Q: The target is a blue (type 1) copper domain-containing protein from a Deltaproteobacteria bacterium.

Target sequence: MKNILLALVLTQIACSEKETEEGTCGTTHTVTTTDDSSDMESYMDFSPEDLTIAVGDCVNFVMSSTHNAVEVSQETYDSLGSTALDGGFEVGYGETQEIYFGEAGMHYYVCQPHAGGEMIGTITVE

Starting binder: DSKEIKIIVRKIFMLIDEIFELIKKKKKKDDDDDKKKKKKDKKFFEKLEEILDEVEEVAKEKPGMSRETRLKKLKKLREKIEELFKDFLNN

The two are predicted to dock like this:
Amino acid sequence: MKNILLALVLTQIACSEKETEEGTCGTTHTVTTTDDSSDMESYMDFSPEDLTIAVGDCVNFVMSSTHNAVEVSQETYDSLGSTALDGGFEVGYGETQEIYFGEAGMHYYVCQPHAGGEMIGTITVE
Amino acid sequence: DSKEIKIIVRKIFMLIDEIFELIKKKKKKDDDDDKKKKKKDKKFFEKLEEILDEVEEVAKEKPGMSRETRLKKLKKLREKIEELFKDFLNN
């Protein structure tokens, strides 16, 4: 069976393929949440809301226990909906997750329970 | 849209967050299998979901509905949520 022999060879060569897949962030950017309930203008926000990064950069999402970050379609984002994009990223409540962006394009995401209050964000990869 | 609409919607969602937190605390104390209580809880959440659906619809900018009208409706919807929760706690 070629899997065992191929796996041994791939693990040695895959050291460089690992670096090309995900382990090599250019710059790591951070998105946090605002949780100051005494200020409704800065309560329930991603910070920064709109982020521009380079191809090959990463974003480290740091979510408090009341907020998630779920990728959505542009139509869902524009309508303040909460339906997850198939195959999109999801960062759960109180989780910290670093996500690699290897292709140029636009990403739209929301906090699902708070999207209607404009807890929404974008990542532009260029 | 207007900052005032965003603020009242956020106040509604903060109220919802507080309600869920209070219900979670009560669930940890009432760990027995009471079918009456589960049916009451389900009715409460169904009614709450209906009100929240209306919040989302009223918050949208619509031709023919002024910001002042949307704001007044949203304030009434917040009051509905408060009354629904008071009834839930008392029954």
């Amino acid at each position: 069976m070629k899997n065992i022999l191929l796996a041994l060879v791939l693990t040695q060569i895959a050291c460089s393929e690992k670096e090309t897949e995900e382990g090599t962030c250019g710059t790591t950017h951070t998105v946090t949440t605002t949780d100051d309930s005494s200020d409704m203008e800065s309560y329930m926000d991603f910070s920064p809301e709109d982020l521009t990064i380079a191809v090959g950069d990463c974003v480290n999402f740091v979510m408090s226990s009341t907020h998630n970050a779920v990728e959505v379609s542009q139509e869902t984002y524009d309508s303040l909906g909460s339906t997850a994009l198939d195959g999109g990223f999801e960062v759960g409540y109180g989780e910290t997750q670093e996500i690699y962006f290897g292709e140029a394009g636009m990403h739209y995401y929301v906090c699902q329970p708070h999207a209607g209050g404009e807890m929404i964000g974008t990542i532009t990869v260029e | 849209d207007s900052k005032e609409i965003k603020i009242i919607v956020r106040k509604i969602f903060m109220l919802i967050d507080e309600i869920f937190e209070l219900i979670k605390k009560k669930k940890k104390k009432d760990d027995d299998d009471d079918k009456k209580k589960k049916k009451k809880d389900k009715k409460f959440f169904e009614k709450l979901e209906e009100i929240l659906d209306e919040v989302e619809e009223v918050a949208k900018e619509k031709p023919g509905m002024s910001r002042e009208t949307r704001l007044k409706k949203l304030k009434k919807l917040r009051e509905k949520i408060e009354e629904l929760f008071k009834d839930f706690l008392n029954n």

A: Every structure and binding outcome here is predicted, not measured.

Q: Round one mutates the binder's Lys6 to Arg, Ile7 to Ser, Arg10 to His and Lys60 to Tyr. What happens?

A: The set is predicted to be very harmful, and no reliable complex forms. In the starting binder's first helix, Lys6 rests against target Glu118 and Ile7 against target Met40. Arg10 forms a salt bridge with target Asp45 and hydrogen bonds to the target backbone at Met40, Tyr43, Met44 and Gly117. Histidine, shorter and mostly neutral, probably cannot replace it.

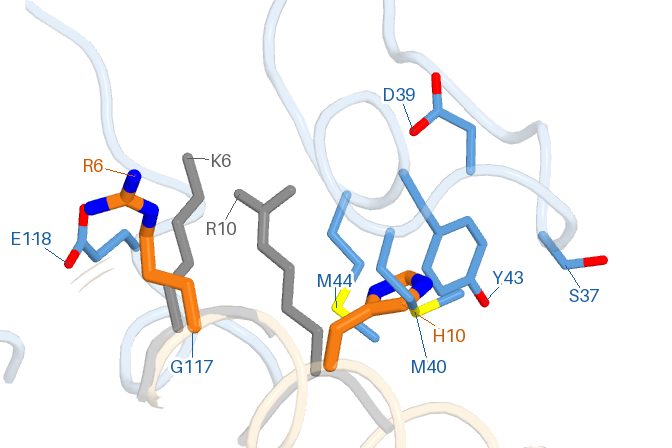
Arg10 to His and Lys6 to Arg near target Met40, Met44 and Glu118, with old side chains gray, new ones orange and target residues blue. Here and below, any dashes link polar atoms that lie close in one sampled model; the text follows the consensus of the predictions, so the two can differ.

Q: What about Val9 to Leu, Arg10 to Lys, Lys11 to Ile and Phe13 to Asp?

A: These are expected to reduce affinity sharply, leaving the binder's placement uncertain. Lysine keeps the charge at position 10 but offers fewer hydrogen bonds. Aspartate also puts a charge where Phe13 covers target Met44, His114, Gly116 and Gly117. Either could be responsible.

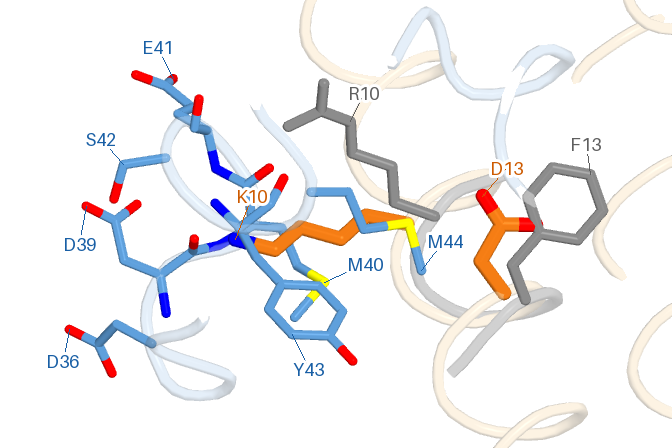
Arg10 to Lys and Phe13 to Asp near target Met40, Tyr43 and Met44.

Q: And Ile7 to Phe, Val9 to Pro, Met14 to Ile and Asp17 to Tyr?

A: The modelled interaction gets much weaker, with no dependable docking. Proline may disrupt the first helix. The binder also gives up Asp17's hydrogen bond to target His114, and the flexible Met14 that fits against target Ser37, Met40 and Tyr43.

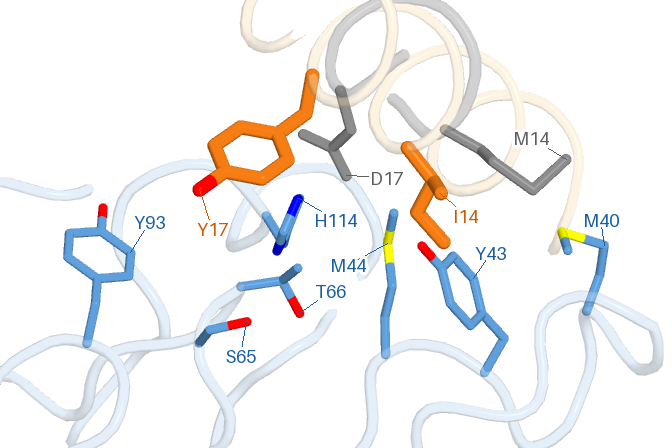
Met14 to Ile and Asp17 to Tyr near target Met40, Tyr43 and His114.

Q: How do Arg10 to Thr and Met14 to Leu fare?

A: The pair is predicted to be severely damaging and yields no trustworthy complex. Threonine has neither arginine's reach nor its charge for target Asp45, though the branched leucine may also fit poorly.

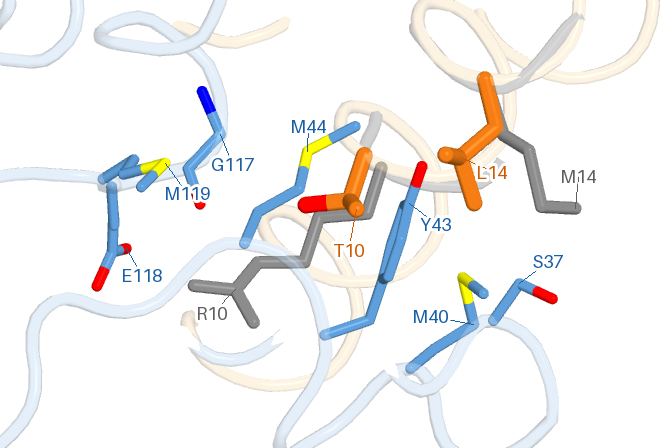
Arg10 to Thr and Met14 to Leu near target Met40, Tyr43 and Met44.

Q: What do Phe13 to Leu and Ala59 to Gly do?

A: They are predicted to strengthen binding, and both enter the working design. Leu13 keeps the contacts with target Met44 and His114 but leaves Gly116 and Gly117, so a smaller hydrophobic group seems sufficient. Position 59, in the second helix, makes no lasting contact either way. The contacts do not explain the gain.

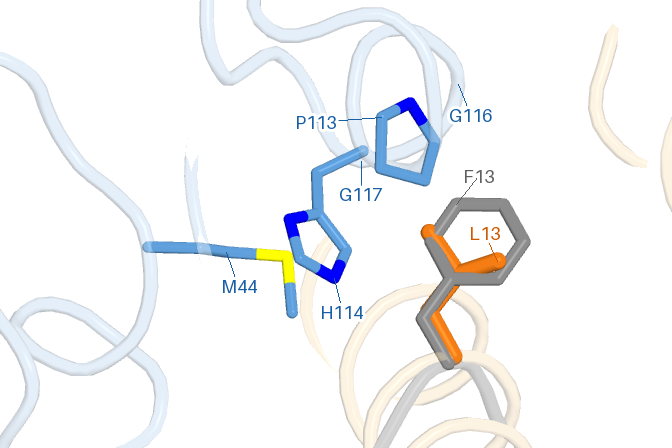
Phe13 to Leu beside target Met44, His114, Gly116 and Gly117.

Q: Next come Lys3 to Arg, Val9 to Ala, Lys11 to Trp and Leu13 to Ala.

A: Predicted binding weakens greatly, and the binder's position becomes unclear. Alanine probably leaves a gap beside target Met44 and His114, while tryptophan may crowd the spot where Lys11 meets target Met40.

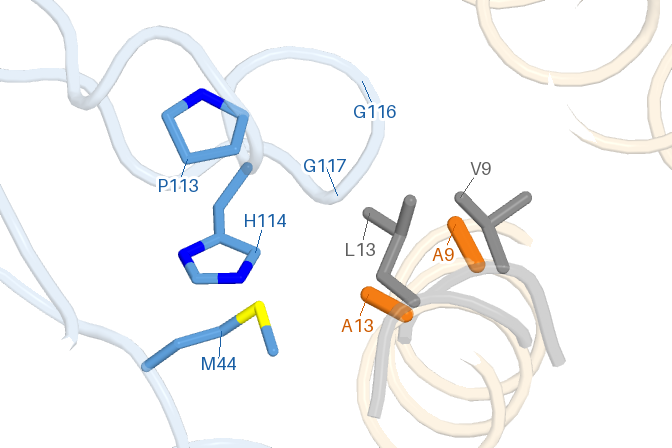
Leu13 to Ala and Val9 to Ala near target Met44, His114 and Gly117.

Q: What follows from Lys3 to Pro with Lys42 to Asp?

A: A steep drop in affinity is expected, with no credible binding arrangement. Proline cannot keep Lys3's salt bridge to target Glu41. Lys42, in the binder's second helix, has no regular contact, but reversing its charge may matter against this acidic target.

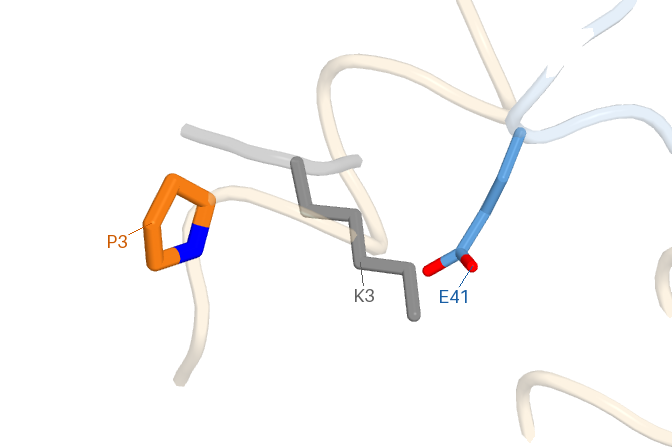
Lys3 to Pro beside target Glu41.

Q: And Leu13 to Ala with Asp17 to Glu?

A: This is predicted to be highly damaging, again without a reliable complex. Besides the lost hydrophobic bulk at 13, the longer glutamate may misplace the carboxylate that, in the working design, hydrogen bonds to target Tyr43 and His114.

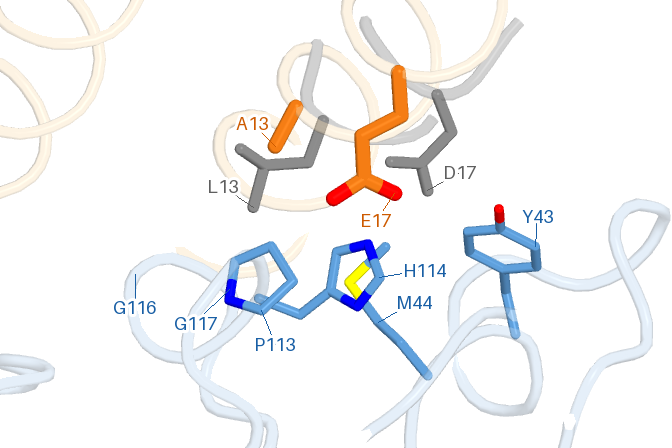
Leu13 to Ala and Asp17 to Glu near target Tyr43, Met44 and His114.

Q: Suppose Lys3 to Pro comes with Lys60 to Ala?

A: The modelled interaction becomes far weaker and the docking uncertain. Binder Lys60 only grazes target Ser79. Two poor results sharing Pro3 suggest that the bridge to target Glu41 or the start of the helix matters, though each also removes another lysine.

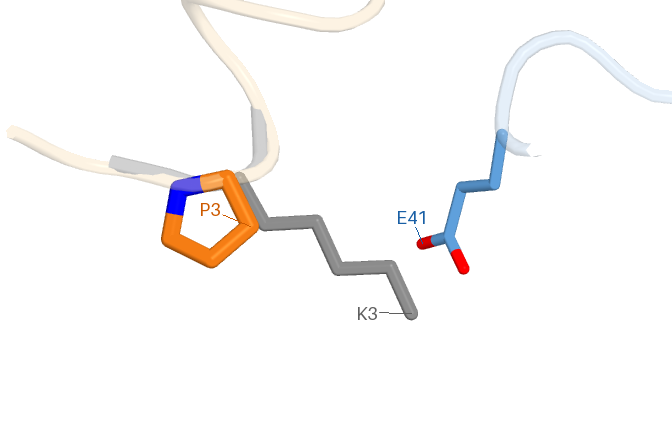
Lys3 to Pro next to target Glu41.

Q: How about Asp1 to Glu, Lys6 to Glu, Val9 to Arg and Leu13 to Glu?

A: Together they are predicted to be very harmful, with no settled placement. Glu6 would face the like charge of target Glu118, and Glu13 would press a charge against target Met44. Arg9 adds bulk where valine just brushes target Gly116 and Gly117.

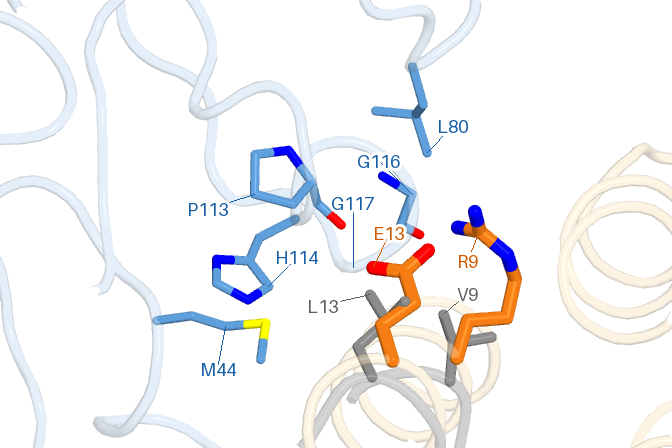
Leu13 to Glu and Val9 to Arg near target Met44, His114 and Gly116.

Q: What of Lys6 to Tyr and Arg10 to Lys?

A: They are expected to reduce affinity drastically, and no convincing complex emerges. Tyrosine removes the positive charge beside target Glu118. Lysine at 10 lacks arginine's flat guanidinium group, which can donate hydrogen bonds to several backbone carbonyls at once.

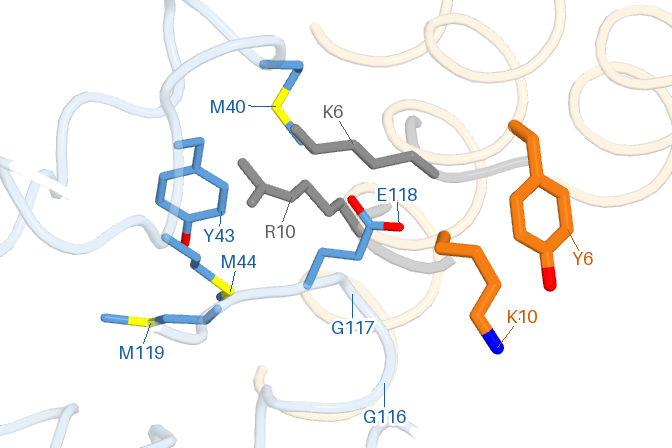
Arg10 to Lys and Lys6 to Tyr near target Met40, Gly117 and Glu118.

Q: And Lys6 to Tyr and Arg10 to Lys, joined by Ile7 to Thr and Asp17 to His?

A: Binding is again predicted to weaken greatly, without a dependable complex. The additions offer less hydrophobic surface to target Met40 and remove the carboxylate at target His114, but the first pair fares badly even without them.

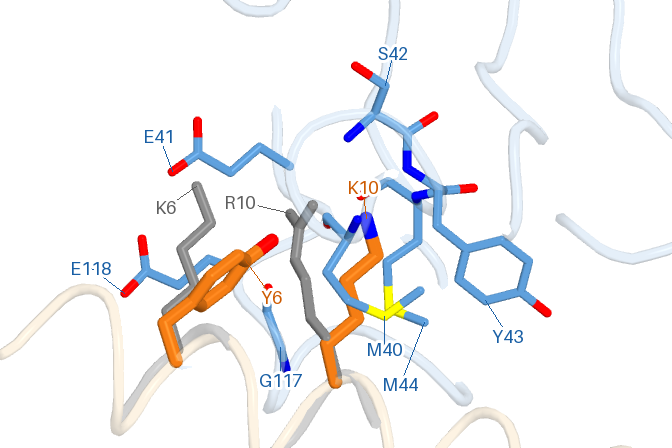
Arg10 to Lys and Lys6 to Tyr near target Tyr43, Met44 and Glu118.

Q: What happens with Lys6 to Ser, Arg10 to Asn, Leu13 to Gln and Met14 to Trp?

A: The modelled interaction gets weaker, and the binder docks differently. Ser6 skims target Ser79, while Asn10 hydrogen bonds to that residue's backbone and touches target Leu80. Gln13 finds no lasting partner, and Trp14 lies against target Tyr43, His114, Gly116 and Gly117. These contacts apparently cannot make up for Arg10's network, and the working design stands.

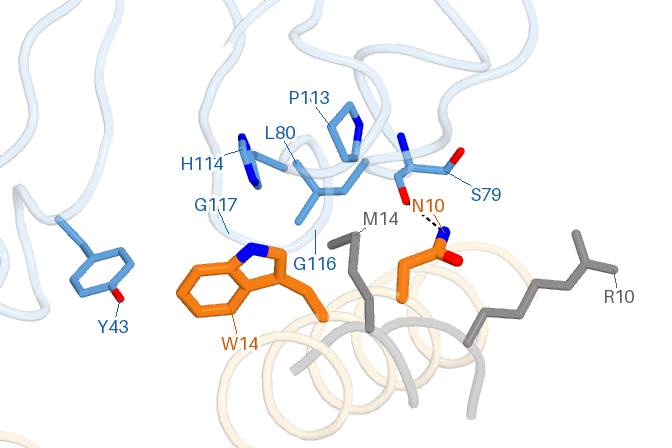
Arg10 to Asn and Met14 to Trp near target Tyr43, Ser79 and His114, with the old binder overlaid on the new pose.

Q: What about Asp1 to Met and Glu56 to Gln?

A: The pair is predicted to be advantageous and is carried forward. Neither old residue holds a contact. Now Met1, at the binder's tip, lies against target Glu118 and hydrogen bonds to it through its own backbone. Gln56, in the second helix, bonds to target Leu80's backbone. Binder Lys6 gains a salt bridge with Glu118, and Arg10 a bond to target Glu41's backbone. Shedding two negative charges plausibly suits this acidic surface.

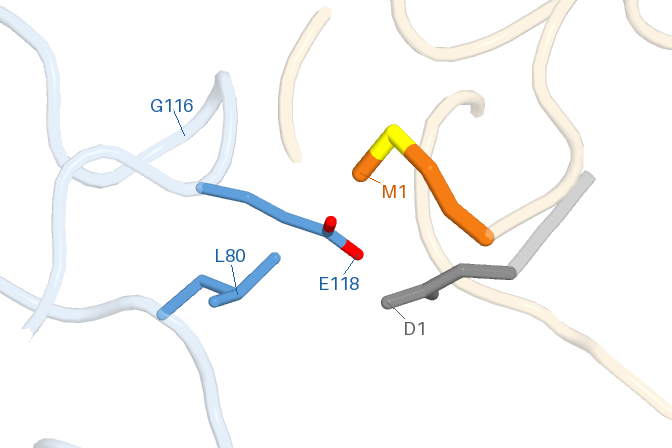
Asp1 to Met near target Leu80, Gly116 and Glu118.

Q: Then Ile7 to Val, Lys11 to Leu, Leu13 to Gln and Gln56 to Trp?

A: A large loss of affinity is expected, with the docking unresolved. Both binder residues flanking target Met40 change, position 13 turns polar, and tryptophan replaces the amide that bonds to target Leu80. Their effects cannot be separated.

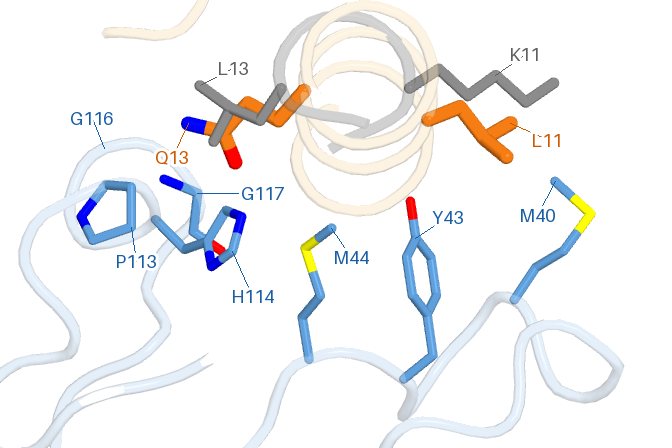
Leu13 to Gln and Lys11 to Leu near target Met40, Met44 and His114.

Q: How do Leu52 to Asn, Glu61 to Asn, Arg67 to Lys and Phe88 to Tyr fare?

A: They are predicted to be helpful, and all join the working design. Asn52, in the second helix, hydrogen bonds to target Pro113's backbone, which leucine's side chain cannot do. Binder Gln56 trades target Leu80 for the backbones of Gln112 and Pro113. Arg10 gains a bond to target Glu118's backbone, while Met1 loses its hydrogen bond. Asn61, in a loop, and Lys67 and Tyr88, in the third helix, make no persistent contact but could contribute indirectly.

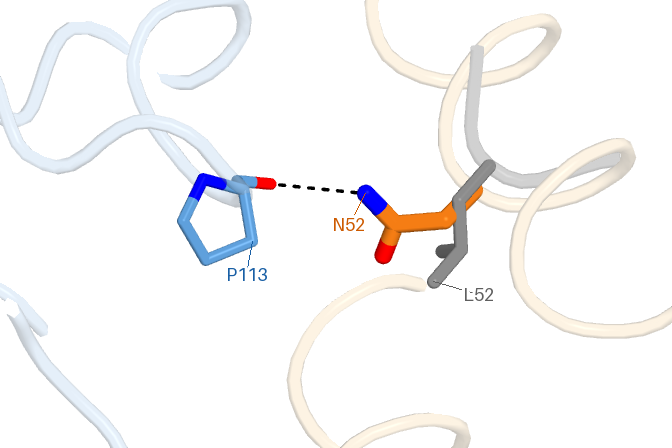
Leu52 to Asn beside target Pro113, with the old binder overlaid on the new pose.

Q: And Arg10 to Asn, Leu13 to Trp, Glu21 to Asp and Gln56 to Leu?

A: These are predicted to be severely damaging, leaving no reliable complex. Asparagine is probably too short for Arg10's partners, and leucine cannot make Gln56's bonds to the target backbone at Gln112, Pro113, Ala115 and Gly116. Trp13 may be too bulky, while Glu21 only brushes target Ser65 and Thr66.

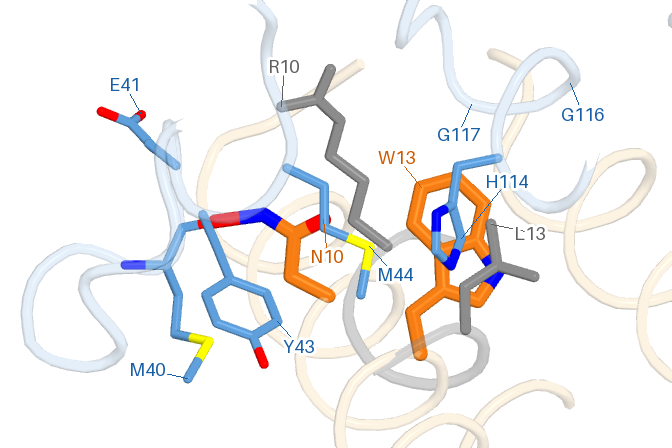
Arg10 to Asn and Leu13 to Trp near target Met40, Met44 and His114.

Q: What do Lys6 to Arg and Arg10 to Tyr do?

A: The modelled interaction gets much weaker, with no clear placement. Arg6 could in principle still pair with target Glu118, so suspicion falls on Tyr10, which cannot form the salt bridge to target Asp45.

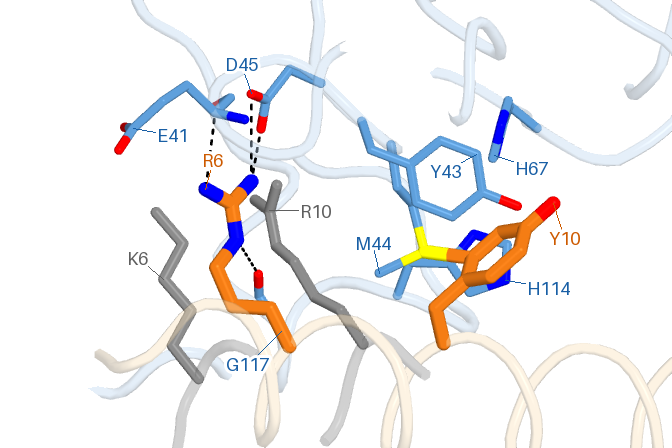
Arg10 to Tyr and Lys6 to Arg near target Tyr43, Met44 and Asp45.

Q: Which design comes out best?

A: The one combining rounds five, fourteen and sixteen. It is predicted to bind far better than the start, with a confidently modelled interface.

Final binder: MSKEIKIIVRKILMLIDEIFELIKKKKKKDDDDDKKKKKKDKKFFEKLEEINDEVQEVGKNKPGMSKETRLKKLKKLREKIEELFKDYLNN

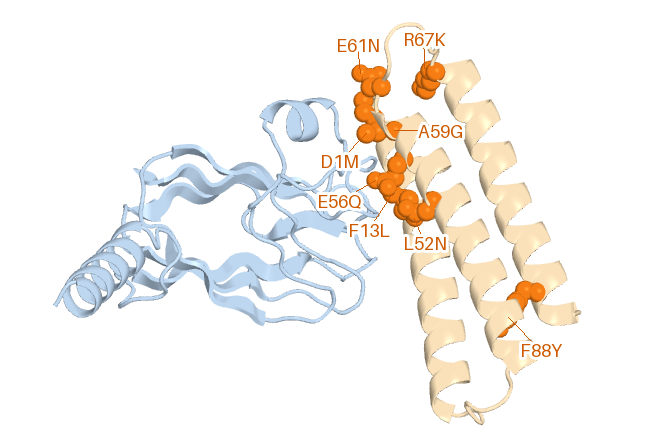
The final complex, with the target pale blue, the binder pale orange and side chains that differ from the start as orange spheres.

Q: What does this target want from a binder?

A: The predictions favor arginine at binder position 10, reaching target Asp45 and the surrounding backbone. Every variant replacing it fares worse, though always alongside other mutations. Around it, they favor lysines at 3 and 6 for target Glu41 and Glu118, Ile7, Lys11 and Met14 around target Met40, a medium hydrophobic residue at 13 against target Met44 and His114, and aspartate at 17 for His114. On the second helix, they favor neutral amides at 52 and 56 for the backbone around target Pro113.

They disfavor sets that put proline in the first helix, a tiny or polar residue at 13, or a hydrophobic one at 56. Acidic residues facing target Glu118 also look best avoided.